Designing a Nanobody Against Ribonuclease VapC

A surface that mixes hydrophobic side chains, acidic groups and exposed backbone poses a chemical problem: a binder must cover the nonpolar parts without burying polar atoms unpaired. Here the surface belongs to the bacterial ribonuclease VapC, and the binder is a 119-residue nanobody. All structures and binding outcomes below are computed, and none has been measured.

Target sequence: MIVTDANQLIYLYVRGGALTDRVDAVFRRDGDWAAPYLWRSEVRNALARMIRDSRIAMGEACAVLANAETLLKNQEYLVASPDVLALAIQSGCTAYDCEYVALAEALDVPLVTEDRDVLRAFPARAVSPEQFVKGG

Starting nanobody: QVQLVESGGGLVQAGGSLRLSCAASGSSLEVINAGWYRQAPGKQRELVATISRKGSTRYADSVKGRFTISRDNAKNTVYLQMNSLKPEDTAVYYCRHNLKEGPLFSEYWGQGTQVTVSS

In silico complex, binder last:
Amino acid sequence: MIVTDANQLIYLYVRGGALTDRVDAVFRRDGDWAAPYLWRSEVRNALARMIRDSRIAMGEACAVLANAETLLKNQEYLVASPDVLALAIQSGCTAYDCEYVALAEALDVPLVTEDRDVLRAFPARAVSPEQFVKGG
Amino acid sequence: QVQLVESGGGLVQAGGSLRLSCAASGSSLEVINAGWYRQAPGKQRELVATISRKGSTRYADSVKGRFTISRDNAKNTVYLQMNSLKPEDTAVYYCRHNLKEGPLFSEYWGQGTQVTVSS
Repeated sequence: MIVTDANQLIYLYVRGGALTDRVDAVFRRDGDWAAPYLWRSEVRNALARMIRDSRIAMGEACAVLANAETLLKNQEYLVASPDVLALAIQSGCTAYDCEYVALAEALDVPLVTEDRDVLRAFPARAVSPEQFVKGG
Repeated sequence: QVQLVESGGGLVQAGGSLRLSCAASGSSLEVINAGWYRQAPGKQRELVATISRKGSTRYADSVKGRFTISRDNAKNTVYLQMNSLKPEDTAVYYCRHNLKEGPLFSEYWGQGTQVTVSS
């Protein structure tokens, strides 16, 4: 089991992006993904930006959300606010990013992310897609 | 009340095998993630193996190829088959379960079982 961020979900279902090959390798290594409910808001926000930039049509964006909801069925969680706040204060990362870290800590599983600030702040918990596929 | 009951520990010679069991009782809650951890005297508790509800497994490098985690959903039980045991495997072994409660989950720990590997 891994915790994944909103960007990995986008790369998995919005095909043709530069990082799609990396996320496919992560999924083949471990297809058992979990996320905090925040993933919905973050994916919606990213897709809305992509629609405004004419990178994806409305129908395609809705299909991405439906696919991600199917993947994460019964694998969406609430995290404790004190845990998120403690991680954010300790690391200087955003509270949004720390929701994903807090979930990975509580489940005692890797967080797979390309976020450089998260990887630097949480080197024992967060791993890049490349590191995850090769090391583990 | 949920209780995790560990069994199968004991004294074994190096190169021997043990099978640990962890049964969850007192709840019908869905087990999300289960695992085995160990703590040797004077050391921090460390992950040994995990298994997800979908059967995805992860192992510490020190036990890969020697230990196998499995689960029996009908018995609500998680197992750790330990083969080719070494003196360095001597520790108290704890099982850990995450149980799903809607969008929330709770963490449960067993009492621990002693594994001692003699040379």

Residues are numbered sequentially along each chain, not by an antibody scheme. Every mutation is in the binder, and each variant is compared with its parent, the best design so far.

1. Pro103Ile/Phe105Tyr alters CDR3. The starting design has no reliably modelled pose, so neither original residue has known contacts. The predicted outcome for engagement of the target is a loss. The variant also lacks a dependable pose, leaving no structural explanation.

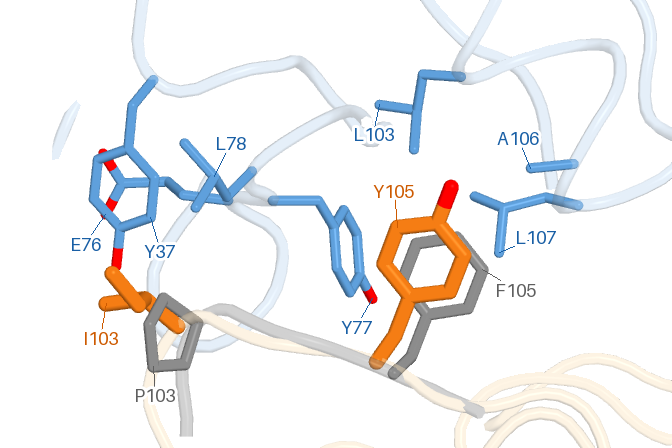
Pro103Ile/Phe105Tyr near target Tyr77, Leu78 and Leu107, with old side chains gray, new ones orange and target residues blue. The close-ups each come from a single predicted structure, whose polar contacts are dashed; the discussion ignores those that don't recur across predictions.

2. Ser56Gly/Asn98Asp changes CDR2 and CDR3, again at residues without assignable partners. Under these mutations, predicted affinity goes down. No trustworthy complex emerges to show why.

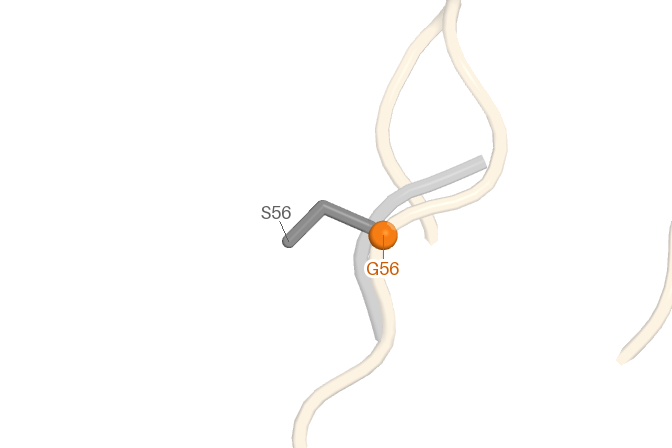
Ser56Gly, with the old binder laid onto the new pose and no target residue close enough to draw.

3. Asn98Ile/Leu104Tyr replaces two CDR3 residues, still without a defined starting pose. The variant improves predicted binding and becomes the parent. A pose now appears, with Ile98 against target Leu107 and Tyr104 against target Leu78. Covering these leucines plausibly anchors the loop, although the two contributions cannot be separated.

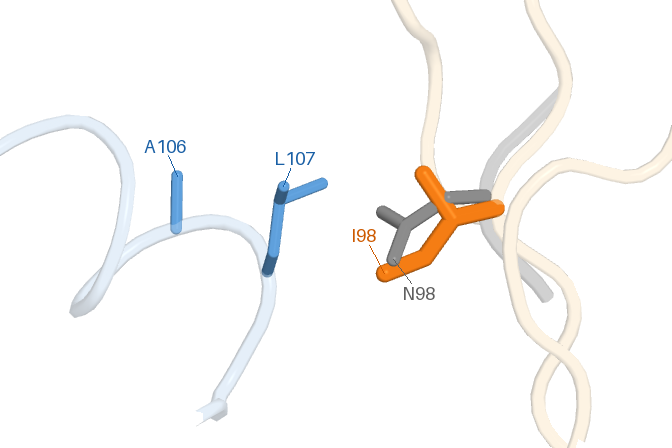
Asn98Ile beside target Ala106 and Leu107.

4. Lys100Glu/Phe105Pro also lies in CDR3. Lys100 touches target Asn74 and Tyr77 and hydrogen-bonds to the Glu76 backbone, while Phe105 rests on target Tyr77, Leu103 and Ala106. The binder bearing this pair is predicted to stick far better than its parent, and both mutations are kept.

Both new residues contact target Tyr77, and Pro105 also meets Leu107. Elsewhere, binder Ile32 reaches target Leu107, Arg53 hydrogen-bonds to target Tyr77, and Arg96 exchanges a bond to the target backbone for a salt bridge with Asp108. A compact, rigid proline may help the surrounding loops settle, but the gain belongs to the pair.

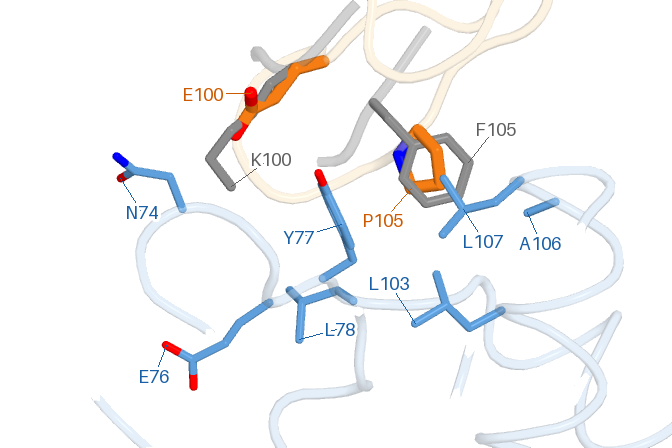
Lys100Glu/Phe105Pro around target Asn74, Tyr77 and Leu107.

5. Arg53Gln/Glu100Trp replaces a CDR2 arginine that hydrogen-bonds to target Gln75, Tyr77 and the Asn74 backbone, along with the glutamate lying against Tyr77. Predicted binding is worse than the parent's. Trp100 still touches Tyr77, but Gln53 finds no lasting partner, and binder Pro103 loses its backbone bond to target Leu78. Glutamine probably lacks the reach to replace arginine's network.

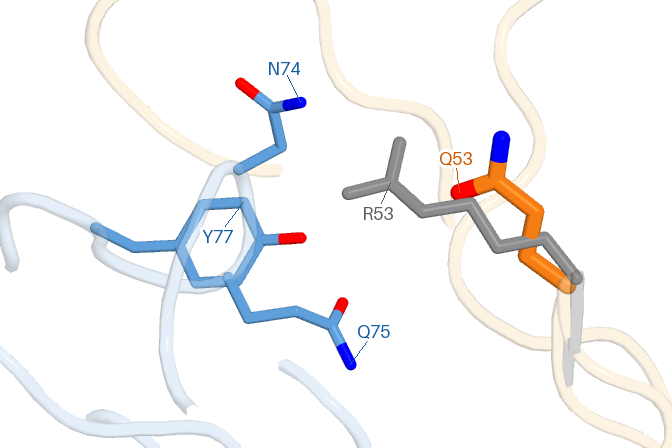
Arg53Gln near target Asn74, Gln75 and Tyr77.

6. Asn33Met/Arg53Leu changes the same arginine and a CDR1 asparagine bonded to the backbone of target Leu107. With both in place, the binder is predicted to underperform its parent by a wide margin. Met33 touches target Met1, Leu53 holds nothing steadily, and the pose shifts, pulling binder Ile32 off target Met1 and Leu107. Neither new side chain can replace the lost hydrogen bonds, a likely cause.

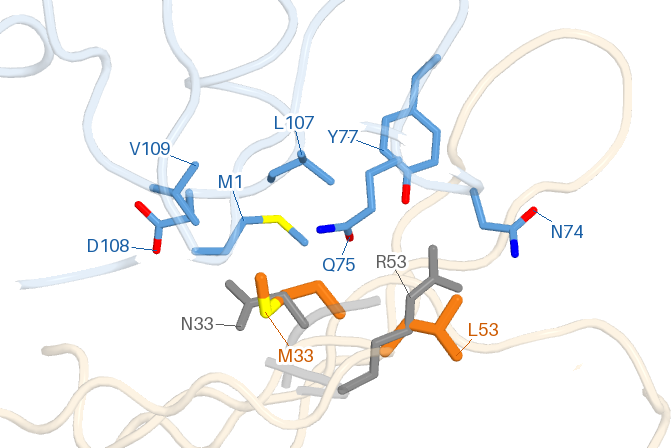
Asn33Met/Arg53Leu with target Met1, Asn74, Tyr77 and Leu107.

7. Arg96Tyr/Pro105Phe removes the CDR3 salt bridge to target Asp108 and the proline seated on target Tyr77 and Leu107. The computed outcome is a large loss, and no reliable pose remains. Losing the charge beside Asp108, restoring the bulky ring, or both could be responsible.

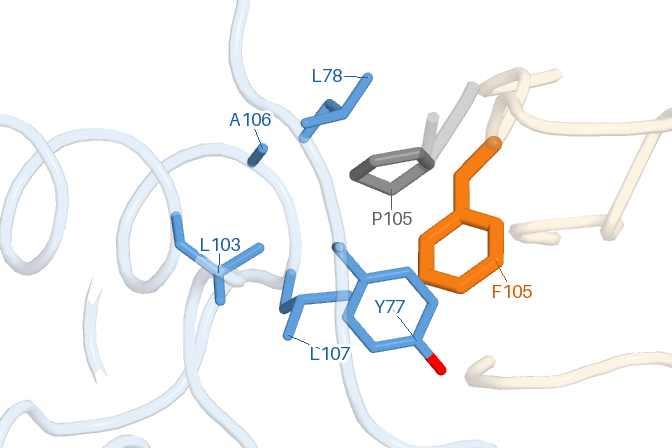
Pro105Phe laid onto the parent's pose, near target Tyr77, Leu103 and Leu107.

8. Lys54Arg/Pro103Gly alters a CDR2 lysine lying against target Asp32 and Gln75, and a proline that touches target Leu78 and pairs with its backbone. Predicted affinity goes up, and this variant becomes the parent. Arg54 keeps the lysine's contacts and adds hydrogen bonds to the backbone of target Leu71 and Lys73, while Gly103 preserves the backbone pairing. Arginine's several donors seem well suited to carbonyls at a helix end, though glycine may also contribute.

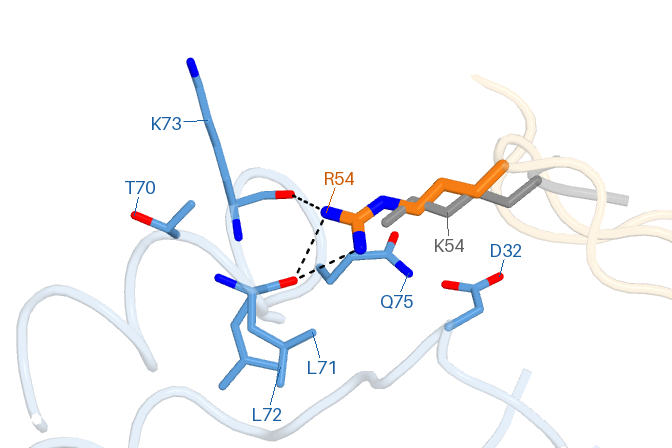
Lys54Arg near target Asp32, Leu71, Lys73 and Gln75.

9. Arg54His/Arg58Thr replaces that new arginine and another in CDR2, which bonds to the backbone of target Asp108 and rests on Pro110. The variant reduces predicted binding. His54 still touches target Asp32 and Gln75 but makes neither backbone bond, and Thr58 has no persistent contact. Both side chains are probably too short.

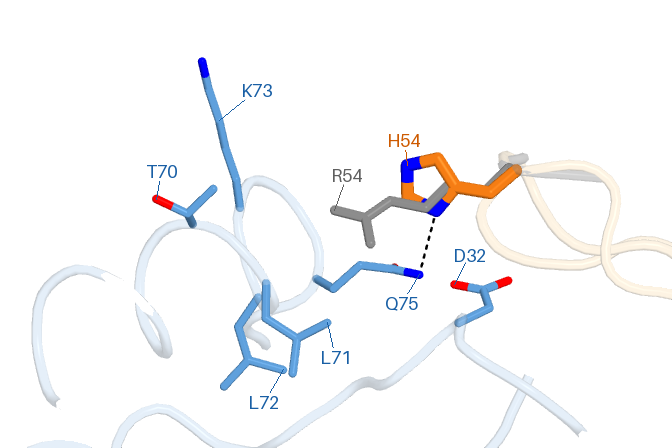
Arg54His near target Asp32, Leu71, Lys73 and Gln75.

10. Ile98Leu/Gly103Arg changes the residues that cover target Leu107 and pair with the Leu78 backbone. This binder is expected to stick less well than its parent. Both interactions survive, and Arg103 adds a hydrogen bond to target Tyr37. However, binder Ile32 and Asn33 let go of target Leu107, and Arg96 trades its salt bridge for a backbone bond. The new contact apparently fails to offset disturbance elsewhere.

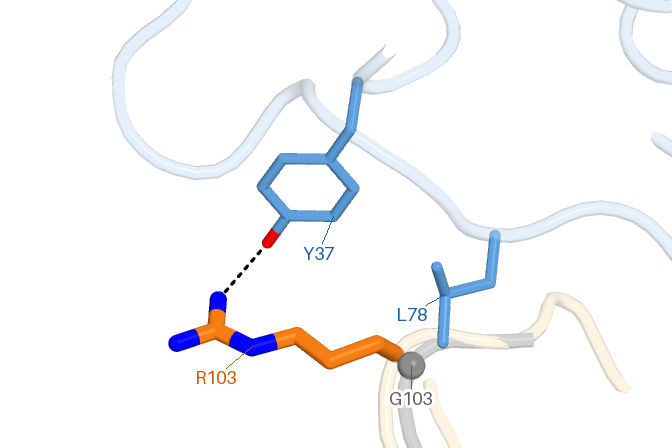
Gly103Arg beside target Tyr37 and Leu78.

11. Ser56Gly/Gly103Arg combines the same change at 103 with removal of a serine that touches target Asp32 and hydrogen-bonds to Asp30 and the Met1 backbone. Predicted binding is far worse than the parent's. Arg103 behaves as before, but Gly56 only grazes Asp32, and binder Arg53 loses its bonds to target Gln75 and Tyr77. The steeper fall than in variant 10 suggests that the serine helps hold CDR2 in place.

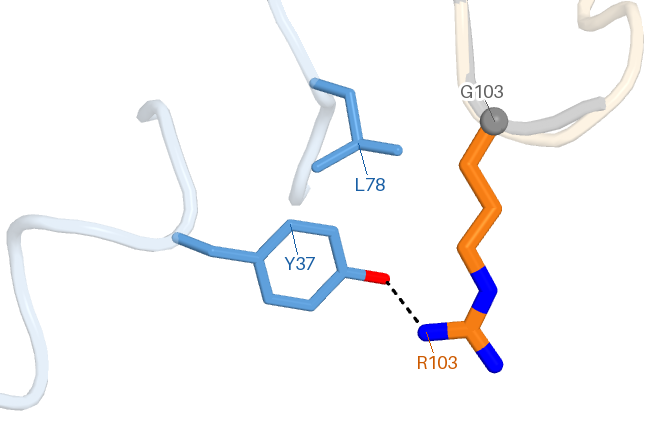
Gly103Arg with target Tyr37 and Leu78.

12. Ser56Asp/Tyr104Lys replaces that serine and the tyrosine covering target Leu78 and Val79. The variant is predicted to underperform its parent. Asp56 keeps the bond to target Met1 but sits close to the like charges of Asp30 and Asp32, while Lys104 touches only Leu78. Repulsion and reduced hydrophobic coverage are both plausible costs.

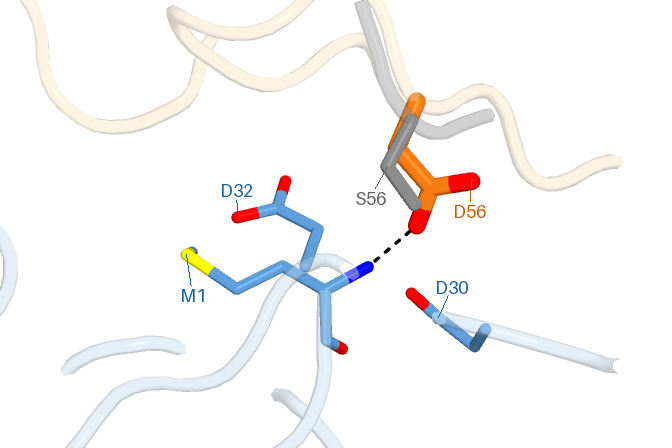
Ser56Asp near target Met1, Asp30 and Asp32.

13. Arg53Leu/Arg54Asn removes both arginines that bond to the target segment from Leu71 to Tyr77. The predicted result is a loss. Leu53 again has no stable partner. Asn54 hydrogen-bonds to target Asp32 and Gln75, but these bonds apparently cannot compensate for the arginines' wider network.

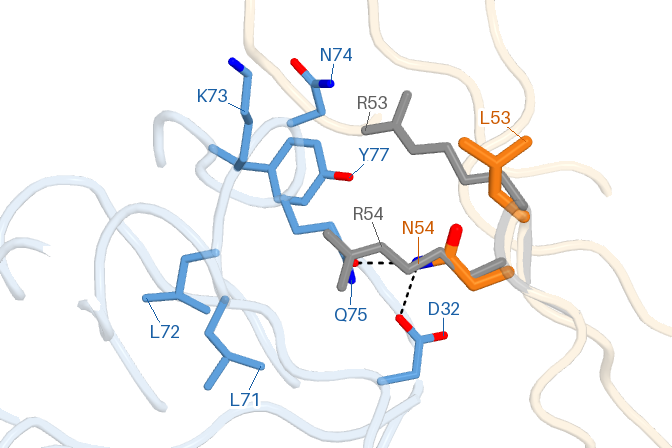
Arg53Leu/Arg54Asn near target Asp32, Lys73, Gln75 and Tyr77.

14. Asn33Ile/Thr57Leu changes the asparagine that touches target Met1 and bonds to the Leu107 backbone, plus a CDR2 threonine with no regular contact. Computed affinity goes up, and both mutations are carried forward. Ile33 nestles against Met1 and Leu107, while Leu57 stays uninvolved. Binder Arg96 gives up its salt bridge for a bond to the backbone of target Ala106. Hydrophobic packing at 33 is the likelier explanation, although an indirect effect of Leu57 is possible.

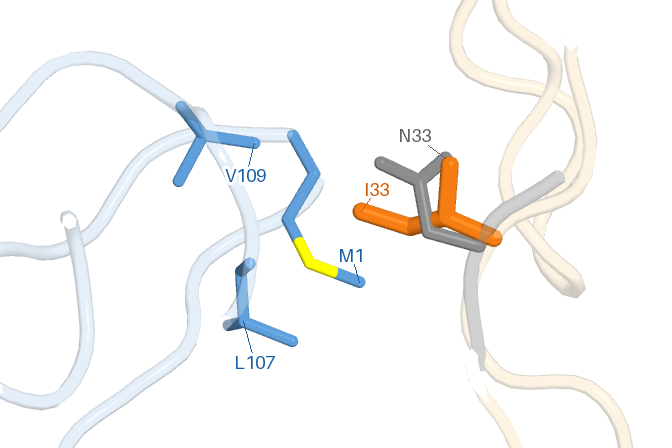
Asn33Ile near target Met1, Leu107 and Val109.

15. Ile33Thr/Tyr104Leu alters the residues covering target Met1 and Leu107, and Leu78 and Val79, respectively. The variant reduces predicted binding. Thr33 retains only Met1, whereas Leu104 keeps the tyrosine's partners and adds target Ala80. The Arg96 salt bridge returns without rescuing the design. Poorer coverage of Leu107 or loss of the aromatic ring may be the cost.

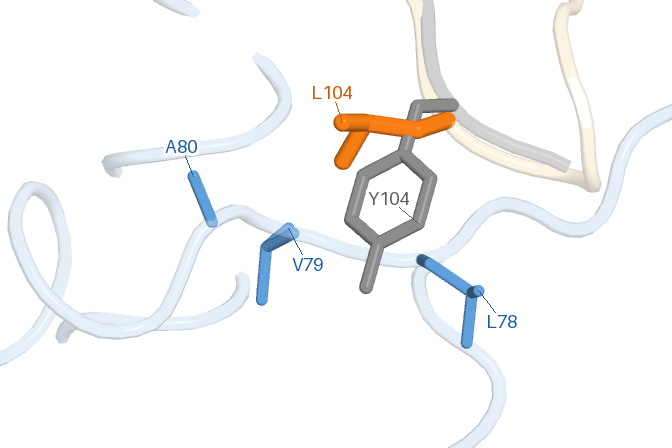
Tyr104Leu beside target Leu78, Val79 and Ala80.

16. Arg54Tyr/Arg58Phe puts aromatic rings in place of arginines bonded to the target backbone at Leu71, Lys73 and Asp108. This binder is predicted to stick less well than its parent. Tyr54 bonds to target Lys73 and Asn74, but Phe58 makes no steady contact, and binder Ile33 loses its packing. Size alone seems not to replace arginine's flexible, charged tip.

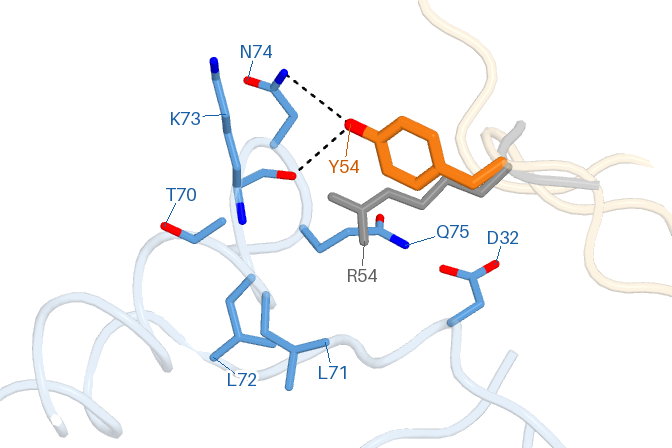
Arg54Tyr near target Asp32, Lys73, Asn74 and Gln75.

17. Ser52Gly/Gly103Asn changes a CDR2 serine that touches target Met1 and bonds to Asp32, and the glycine paired with target Leu78. Predicted binding is about on par with that of the parent, which is retained. Gly52 makes little contact and binder Ile33 loses its packing, but Arg54 and Ser56 gain bonds to target Asp32. Asn103 keeps the backbone pairing and leans on Leu78. Gains and losses may roughly cancel.

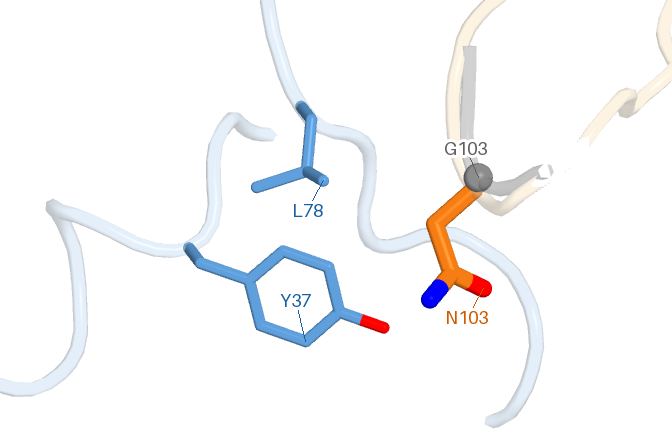
Gly103Asn near target Tyr37 and Leu78.

18. Gly103Val/Tyr104Arg changes the adjacent residues facing target Leu78 and Val79. The variant is predicted to underperform its parent. Val103 keeps the backbone bond and touches target Tyr37 and Leu78. Arg104 bonds to the backbone of target Val79 but no longer packs against that residue, and binder Pro105 loses target Ala106. As in variant 12, a charged side chain seems a poor cover for this hydrophobic stretch.

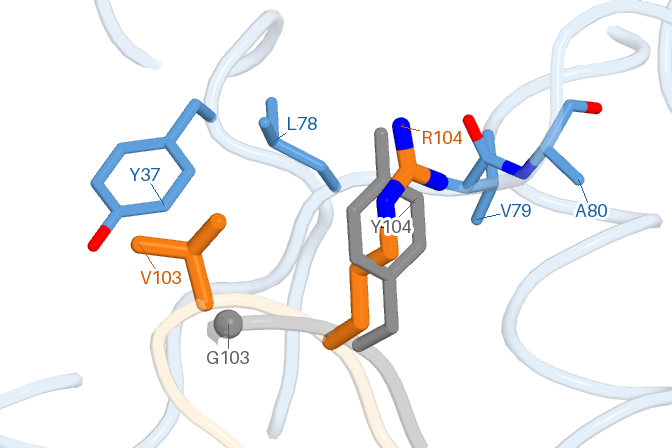
Gly103Val/Tyr104Arg with target Tyr37, Leu78, Val79 and Ala80.

The best design is variant 14, carrying Asn33Ile/Lys54Arg/Thr57Leu/Asn98Ile/Lys100Glu/Pro103Gly/Leu104Tyr/Phe105Pro. It has a confidently modelled interface and is predicted to bind far better than the starting nanobody.

Final sequence: QVQLVESGGGLVQAGGSLRLSCAASGSSLEVIIAGWYRQAPGKQRELVATISRRGSLRYADSVKGRFTISRDNAKNTVYLQMNSLKPEDTAVYYCRHILEEGGYPSEYWGQGTQVTVSS

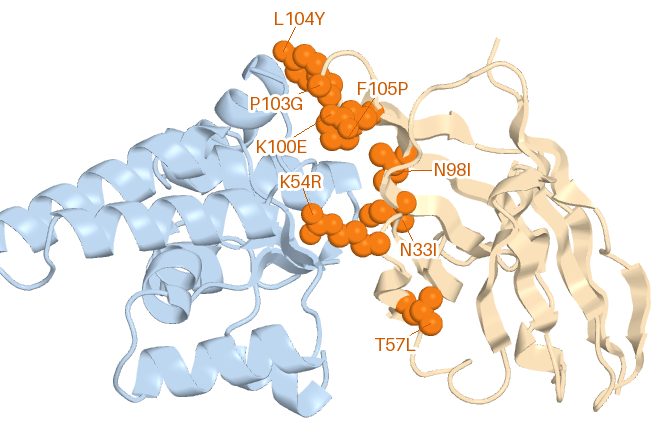
The final complex, with the target pale blue, the binder pale orange and side chains that differ from the start shown as orange spheres.

For this target, the predictions favor hydrophobic packing bordered by hydrogen bonds, many of them to backbone. Because the mutations come in pairs, individual preferences remain inferences. Isoleucines at binder positions 32, 33 and 98 gather around target Leu107, with the first two also covering Met1. Compact Pro105 fits against target Tyr77, Ala106 and Leu107, Glu100 flanks Tyr77, and aromatic Tyr104 covers Leu78 and Val79. Binder position 103 pairs with target Leu78 through its backbone, so glycine suffices.

At the polar border, the predictions favor long hydrogen-bond donors: Arg53 and Arg54 for the target segment from Leu71 to Tyr77, and Arg58 and Arg96 for the target backbone at Asp108 and Ala106. Small, neutral Ser56 suits target Asp30 and Asp32. The predictions argue against replacing these arginines, removing the hydroxyl or adding an acid at 56, placing a positive charge at 103 or 104, and accepting a new contact at the expense of several established ones.